# Tuning a minibinder against a SiaC family domain

The target is a SiaC family regulatory phosphoprotein domain-containing protein from Flavobacteriales.

Target sequence: MSTLERNKTKNTPEIKASLTGNKGVIEIVGNSFPENAKSFYADLVDWLKSNEETLKEVEFNSDFHYMASSSLICFLDVLRTAIQIAGDENCTLNWKYEEDDDDILKVGQNFSKILSLKINLIPY

Starting binder: MKSKKEKFTELLRRFMKRNGEDGELFKEIFEEIFEESDDDEREEILEFFLEFLELIERLLKRD

Every structure and binding outcome here is computed rather than measured.

## Round 1: E51D/L55K

In this binder, E51D/L55K sharply reduces predicted binding. Originally, Glu51 forms a salt bridge with target Lys113, and Leu55 rests against target Lys106 and Val107. The variant has no reliable docked structure, and either substitution could be responsible. The starting design stays.

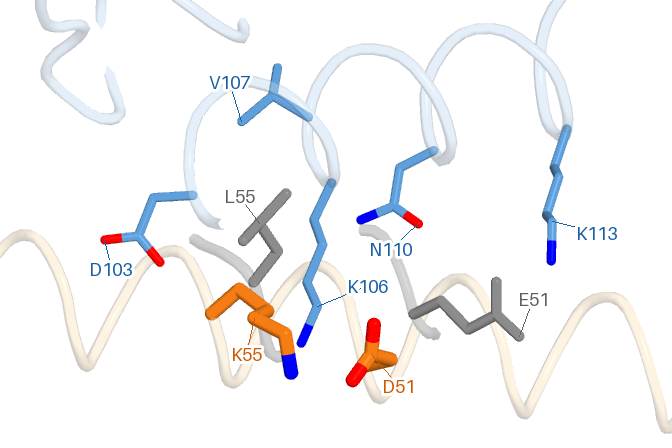
E51D/L55K near target Lys106, Val107 and Lys113, with old side chains in gray, new ones in orange and target residues in blue. Dashes in these pictures mark polar contacts in a single prediction; the discussion ignores those that don't recur across predictions.

## Round 2: I33F

When you put I33F into the binder, predicted affinity falls steeply. Ile33 only grazes target Ile114 and Leu115. A bulky ring may fit poorly there, but the variant's placement is too uncertain to tell.

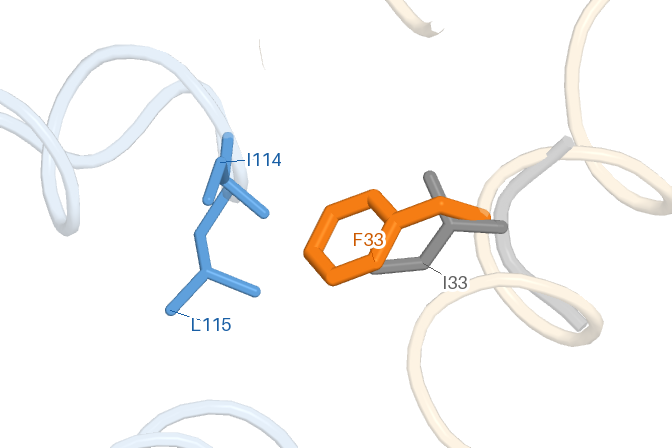
I33F laid onto the earlier design's pose, beside target Ile114 and Leu115.

## Round 3: L55K

L55K alone is likely a major setback. It yields no dependable complex, so this substitution could account for round 1 by itself. Lysine probably suits the site poorly because it brings a positive charge beside target Lys106 and the hydrophobic Val107.

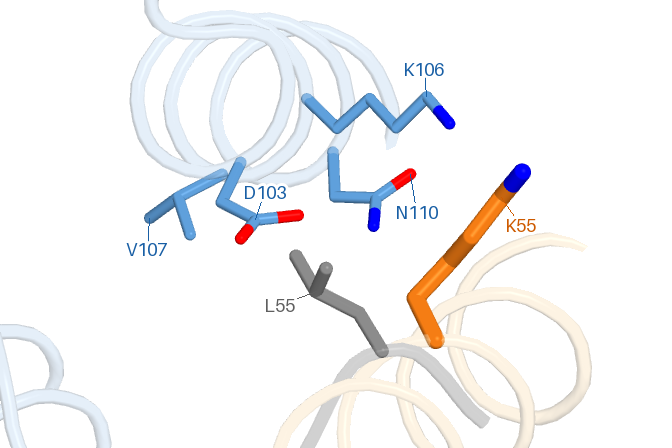
L55K with target Asp103, Lys106, Val107 and Asn110.

## Round 4: L55A/D63E

L55A/D63E greatly weakens modelled binding. Alanine removes most of the side chain that meets target Lys106 and Val107, while glutamate lengthens the one that hydrogen-bonds to target Tyr66. With docking unresolved, their effects cannot be separated.

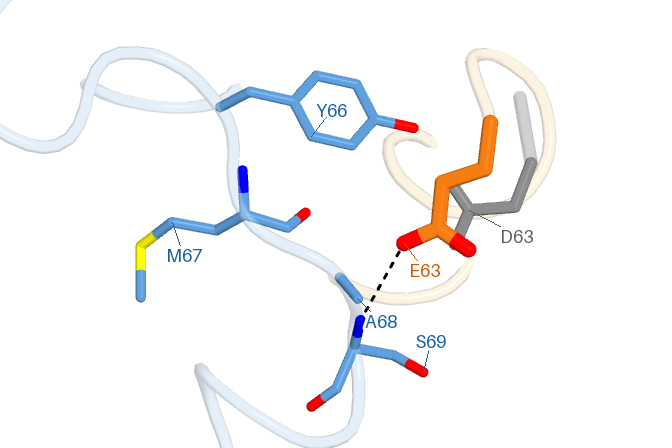
D63E beside target Tyr66, Met67, Ala68 and Ser69.

## Round 5: E51Y/D63N

With E51Y/D63N, expected affinity falls. Both substitutions remove a negative charge, one from the salt bridge to target Lys113 and the other from the hydrogen bond to target Tyr66. Again, no trustworthy structure shows which matters.

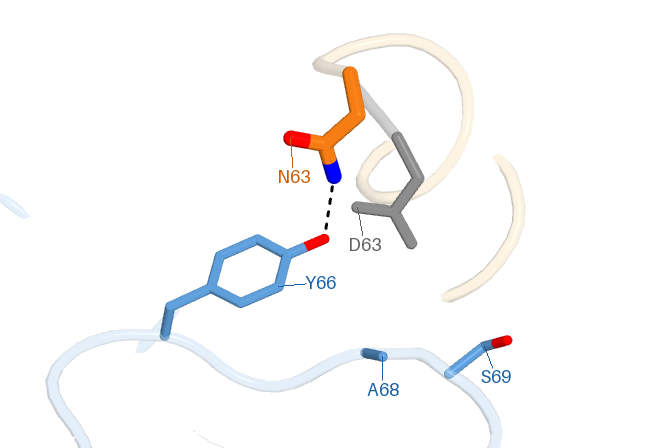
D63N near target Tyr66, Ala68 and Ser69.

## Round 6: D22L/F52N

D22L/F52N is likely a large step backward. Asp22 lies against target Ser70, while Phe52 nestles among target Leu72, Leu76, Asn110, Phe111 and Ile114. A small polar residue plausibly leaves that mostly hydrophobic pocket unfilled, though the variant cannot be placed reliably and D22L may contribute. The starting design remains the best so far.

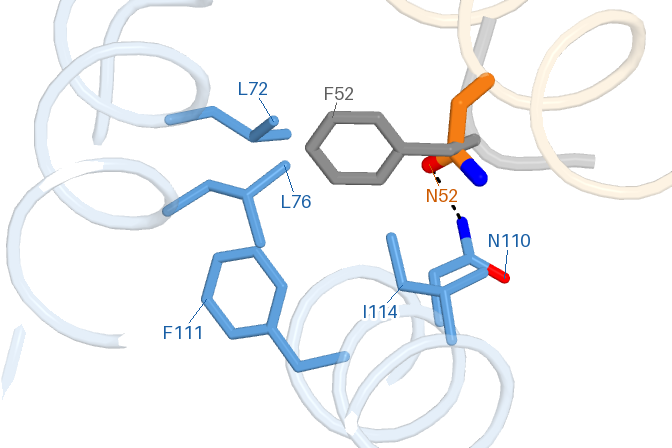
F52N among target Leu72, Leu76, Asn110, Phe111 and Ile114.

## Round 7: F48N

In this binder, F48N strongly boosts predicted binding. Asparagine touches target Lys113, as phenylalanine did. Nearby, binder Glu51 gains contact with target Asn110, while binder Phe52 loses a backbone hydrogen bond to it. A small polar group may suit the charged lysine better than a ring, although the contacts do not explain so large a gain. F48N is carried forward.

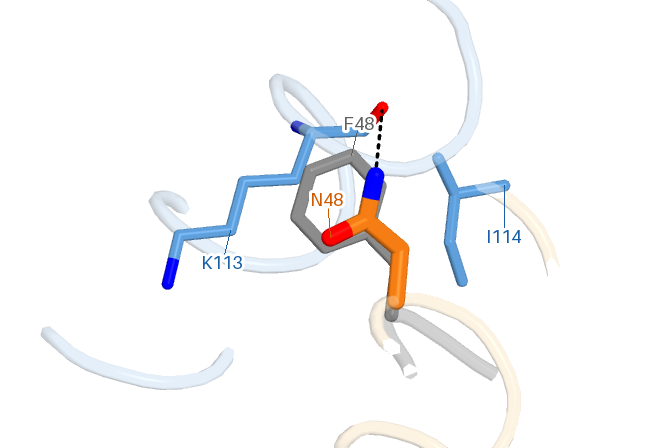
F48N beside target Lys113 and Ile114.

## Round 8: F49L/F52Y

When you add F49L/F52Y, modelled affinity drops far below that of the best design so far. Leu49 still meets target Ile114, and Tyr52 keeps the pocket contacts while hydrogen-bonding to the backbone of target Leu72. Binder Ile56 shifts from target Ile73 to Leu72, and binder Glu51 leaves target Asn110. Burying a hydroxyl may cost more than its bond repays, but F49L could also be responsible.

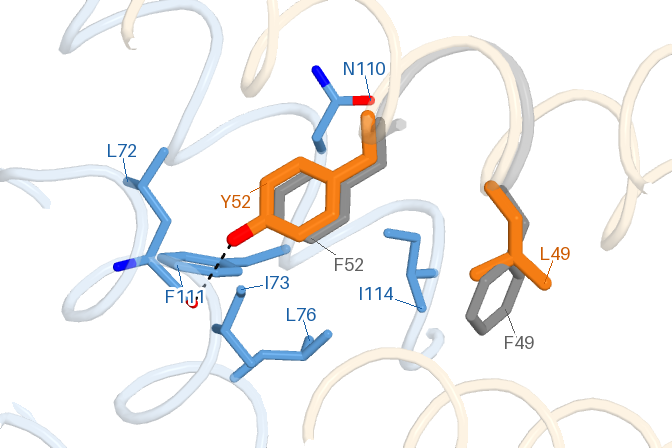
F49L/F52Y with target Leu72, Leu76, Phe111 and Ile114.

## Round 9: L55M

L55M is likely a wash. Methionine keeps leucine's contacts with target Lys106 and Val107 and reaches Asn110, while binder Phe52 loses touch with target Leu72. The site seems to accept another sizeable hydrophobic side chain, but Leu55 stays.

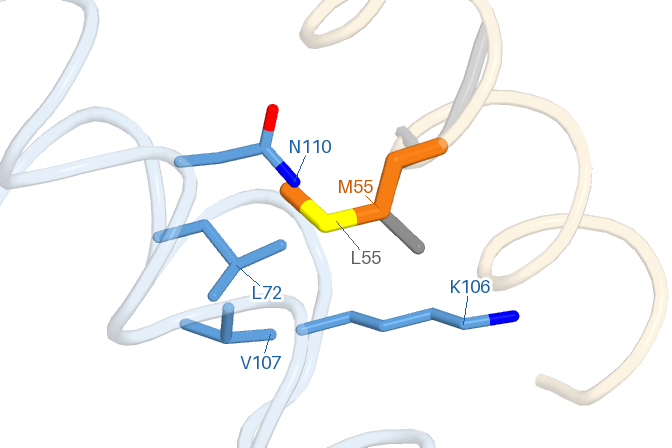
L55M near target Leu72, Lys106, Val107 and Asn110.

## Round 10: F26L

F26L improves predicted binding. In the best design so far, Phe26 leans on target Leu76, whereas leucine only brushes Ile73 and Leu76. Binder Phe52 regains its backbone hydrogen bond to target Asn110, so less bulk may let the helices settle more comfortably. F26L is kept alongside F48N.

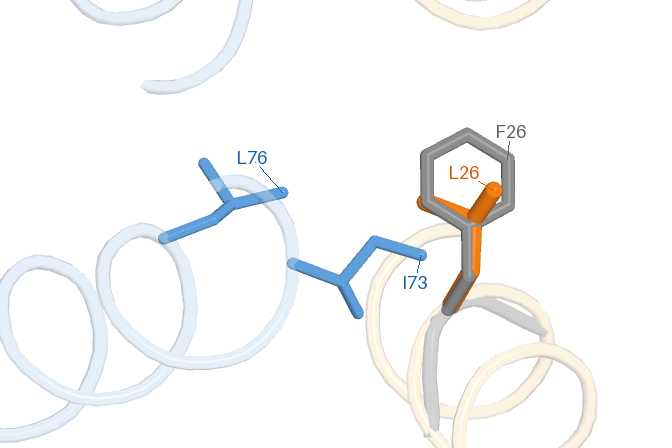
F26L beside target Ile73 and Leu76.

## Round 11: L59I

When you put L59I into the binder, computed affinity holds. Leu59 touches target Leu72 and Asp103; isoleucine keeps Leu72 and trades Asp103 for Ala68 and Ser69. Either hydrophobic shape appears adequate, and Leu59 is retained.

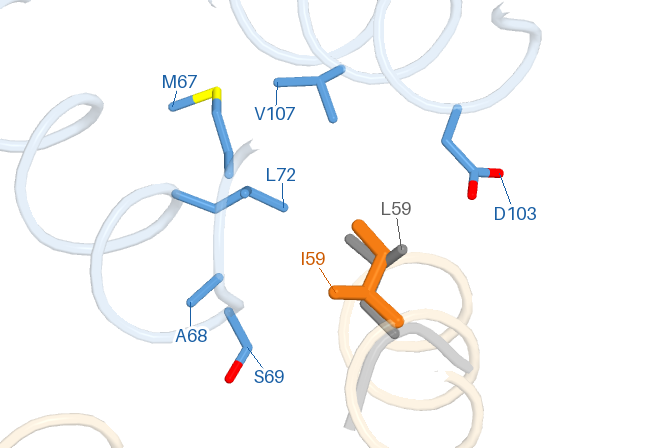
L59I with target Ala68, Ser69, Leu72 and Asp103.

## Round 12: I33F/D63Q

I33F/D63Q is likely a setback. Phe33 presses against target Arg80 and Leu115, and binder Asn48 picks up target Ile114. Gln63, however, loses the hydrogen bond to target Tyr66 and finds no lasting partner. Either substitution could be at fault, and I33F was already unfavorable alone in the starting design.

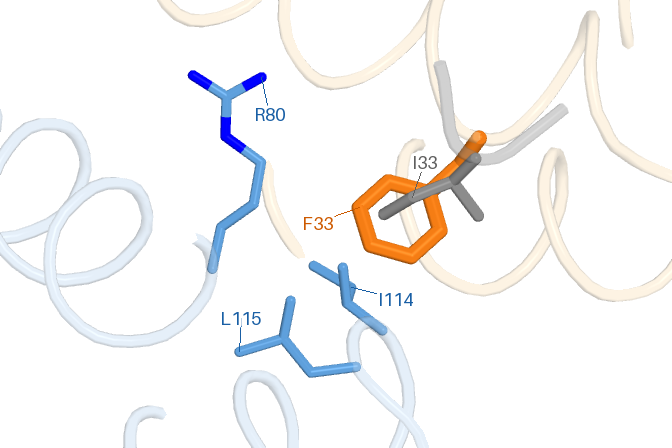
I33F near target Arg80, Ile114 and Leu115.

## Round 13: E32K/L55V

In this binder, E32K/L55V severely reduces predicted binding. Glu32 forms a salt bridge with target Arg80 and a hydrogen bond with Gln84; lysine loses both and puts like charges together. The shorter Val55 keeps target Lys106 but misses Val107. Binder Phe52 also loses its hydrogen bond to target Asn110, and binder Arg62 leaves target Tyr66. Repulsion and poorer packing may both contribute.

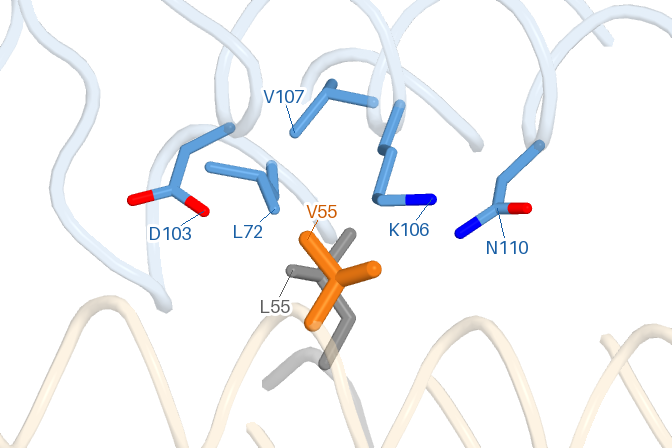
L55V with target Leu72, Lys106, Val107 and Asn110.

## Round 14: L59T

With L59T, modelled affinity declines. Threonine meets target Ala68 and Ser69 in place of Leu72 and Asp103, and binder Arg62 slips off target Tyr66. Isoleucine also gave up Asp103 without penalty, so the hydrophobic contact with Leu72 is probably the more important one.

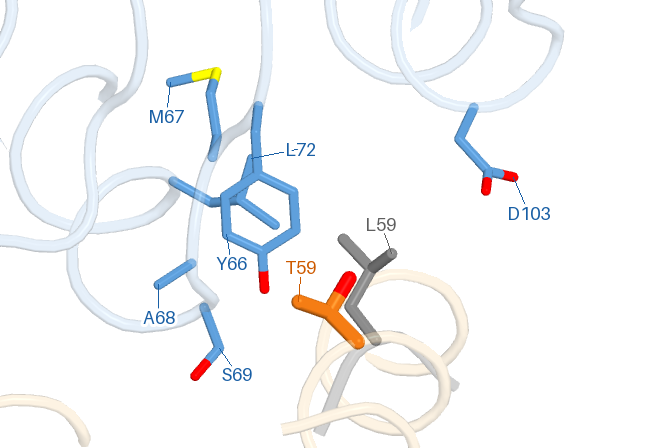
L59T near target Ala68, Ser69, Leu72 and Asp103.

## Round 15: F52Y/L60F

F52Y/L60F is likely a serious setback. Tyr52 again bonds to the backbone of target Leu72, now without the backbone bond to Asn110. Phe60 only skims target Ser69, where leucine sat snugly, although binder Asp63 gains a hydrogen bond to that serine's backbone. Both Tyr52 variants fare badly, which casts suspicion on the hydroxyl without isolating it.

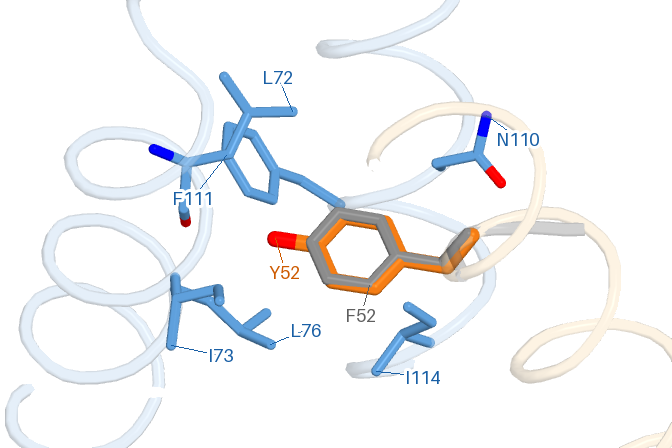
F52Y among target Leu72, Leu76, Asn110, Phe111 and Ile114.

## Round 16: L25N/F49K

L25N/F49K markedly lowers predicted binding. Leu25 spans target Ile73, Cys74 and Asp77, but asparagine retains only Ile73. Lys49 hardly reaches target Ile114, which phenylalanine covered. Neighboring contacts rearrange, and the binder's hydrogen bonds from Glu32 to target Gln84 and from Phe52 to target Asn110 disappear. Both substitutions put polar groups against nonpolar surface, a plausible reason for the loss.

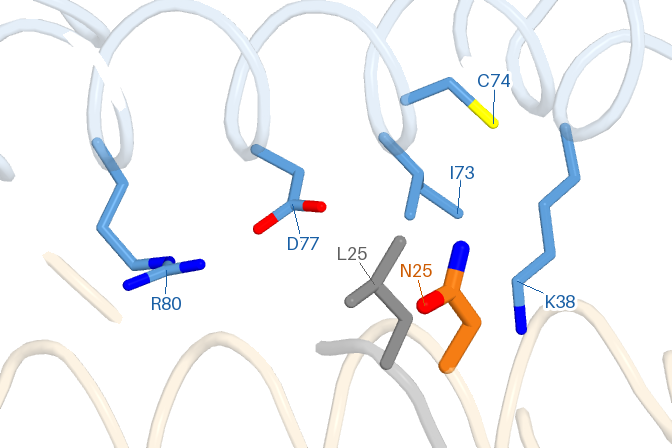
L25N beside target Ile73, Cys74 and Asp77.

## Round 17: E51D/I56L

When you put E51D/I56L into the binder, predicted affinity rises. Asp51 preserves the salt bridge to target Lys113 but gives up Asn110, which binder Leu55 now touches. Leu56 extends isoleucine's contact with target Ile73 to include Ser69 and Leu72. This broader packing may outweigh the loss of binder Phe52's hydrogen bond to target Asn110, though neither substitution is tested alone. Both are carried forward.

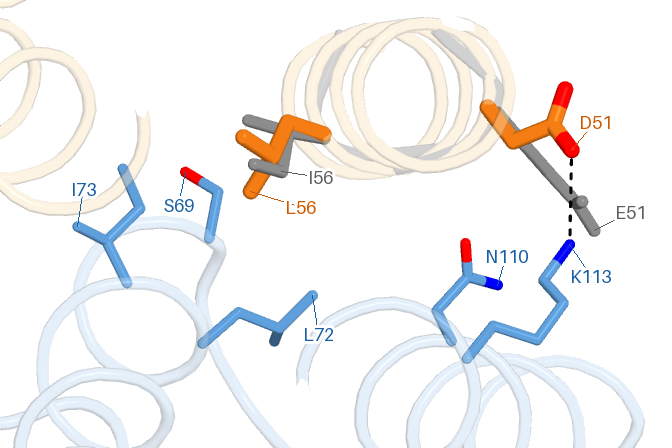
E51D/I56L with target Ser69, Leu72, Ile73 and Lys113.

## Round 18: R14Q

R14Q is likely neutral. Neither arginine nor glutamine engages the target consistently, and binder Leu26 loses contact with target Ile73 at no evident cost. Arg14 stays.

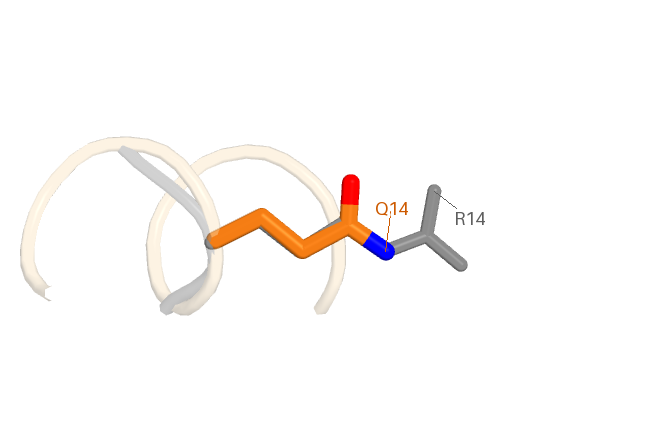
R14Q, with no target residue close enough to be drawn.

## The design with F26L/F48N/E51D/I56L

The best design overall comes from round 17. It is predicted to bind far better than the starting design, with a confidently modelled interface in which binder Asn48 also hydrogen-bonds to the backbone of target Lys113.

Final binder: MKSKKEKFTELLRRFMKRNGEDGELLKEIFEEIFEESDDDEREEILENFLDFLELLERLLKRD

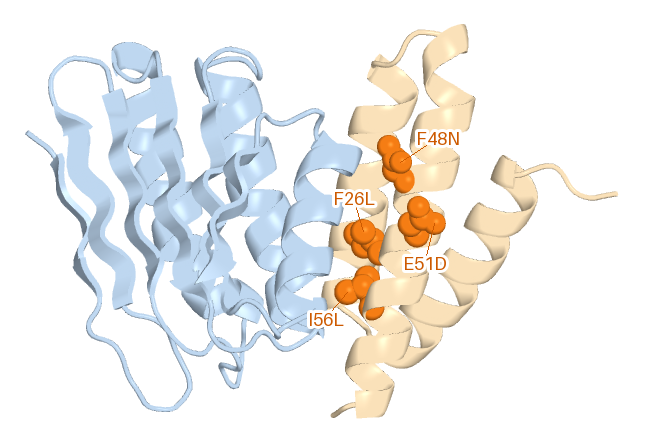
The final complex, with the target in pale blue, the binder in pale orange and the side chains from F26L/F48N/E51D/I56L as orange spheres.

## What the target wants from a binder

The predictions favor a hydrophobic center built around binder Phe52, in the pocket lined by target Leu72, Leu76, Phe111 and Ile114. Around it, they favor leucine or methionine at binder position 55 against target Val107, and leucine or isoleucine at 59 against target Leu72. Binder Leu25, Leu26 and Leu56 cover target Ile73, with binder Ile29 on target Leu76 and binder Phe49 on target Ile114.

At the rim, the favored design matches charges: binder Glu32 faces target Arg80, binder Asp51 faces target Lys113, and binder Arg58 and Arg62 face target Asp103. The small, polar Asn48 is preferred to phenylalanine, and Asp63 supplies a hydrogen bond to target Tyr66.

Taken singly, lysine at binder position 55, threonine at 59 and phenylalanine at 33 are all predicted to hurt. Paired substitutions also suggest avoiding polar residues at 25, 49 and 52, short side chains at 55, a positive charge at 32 and replacements for Asp63. Extra contacts alone do not ensure a predicted gain, and both single substitutions that help replace a phenylalanine with something smaller.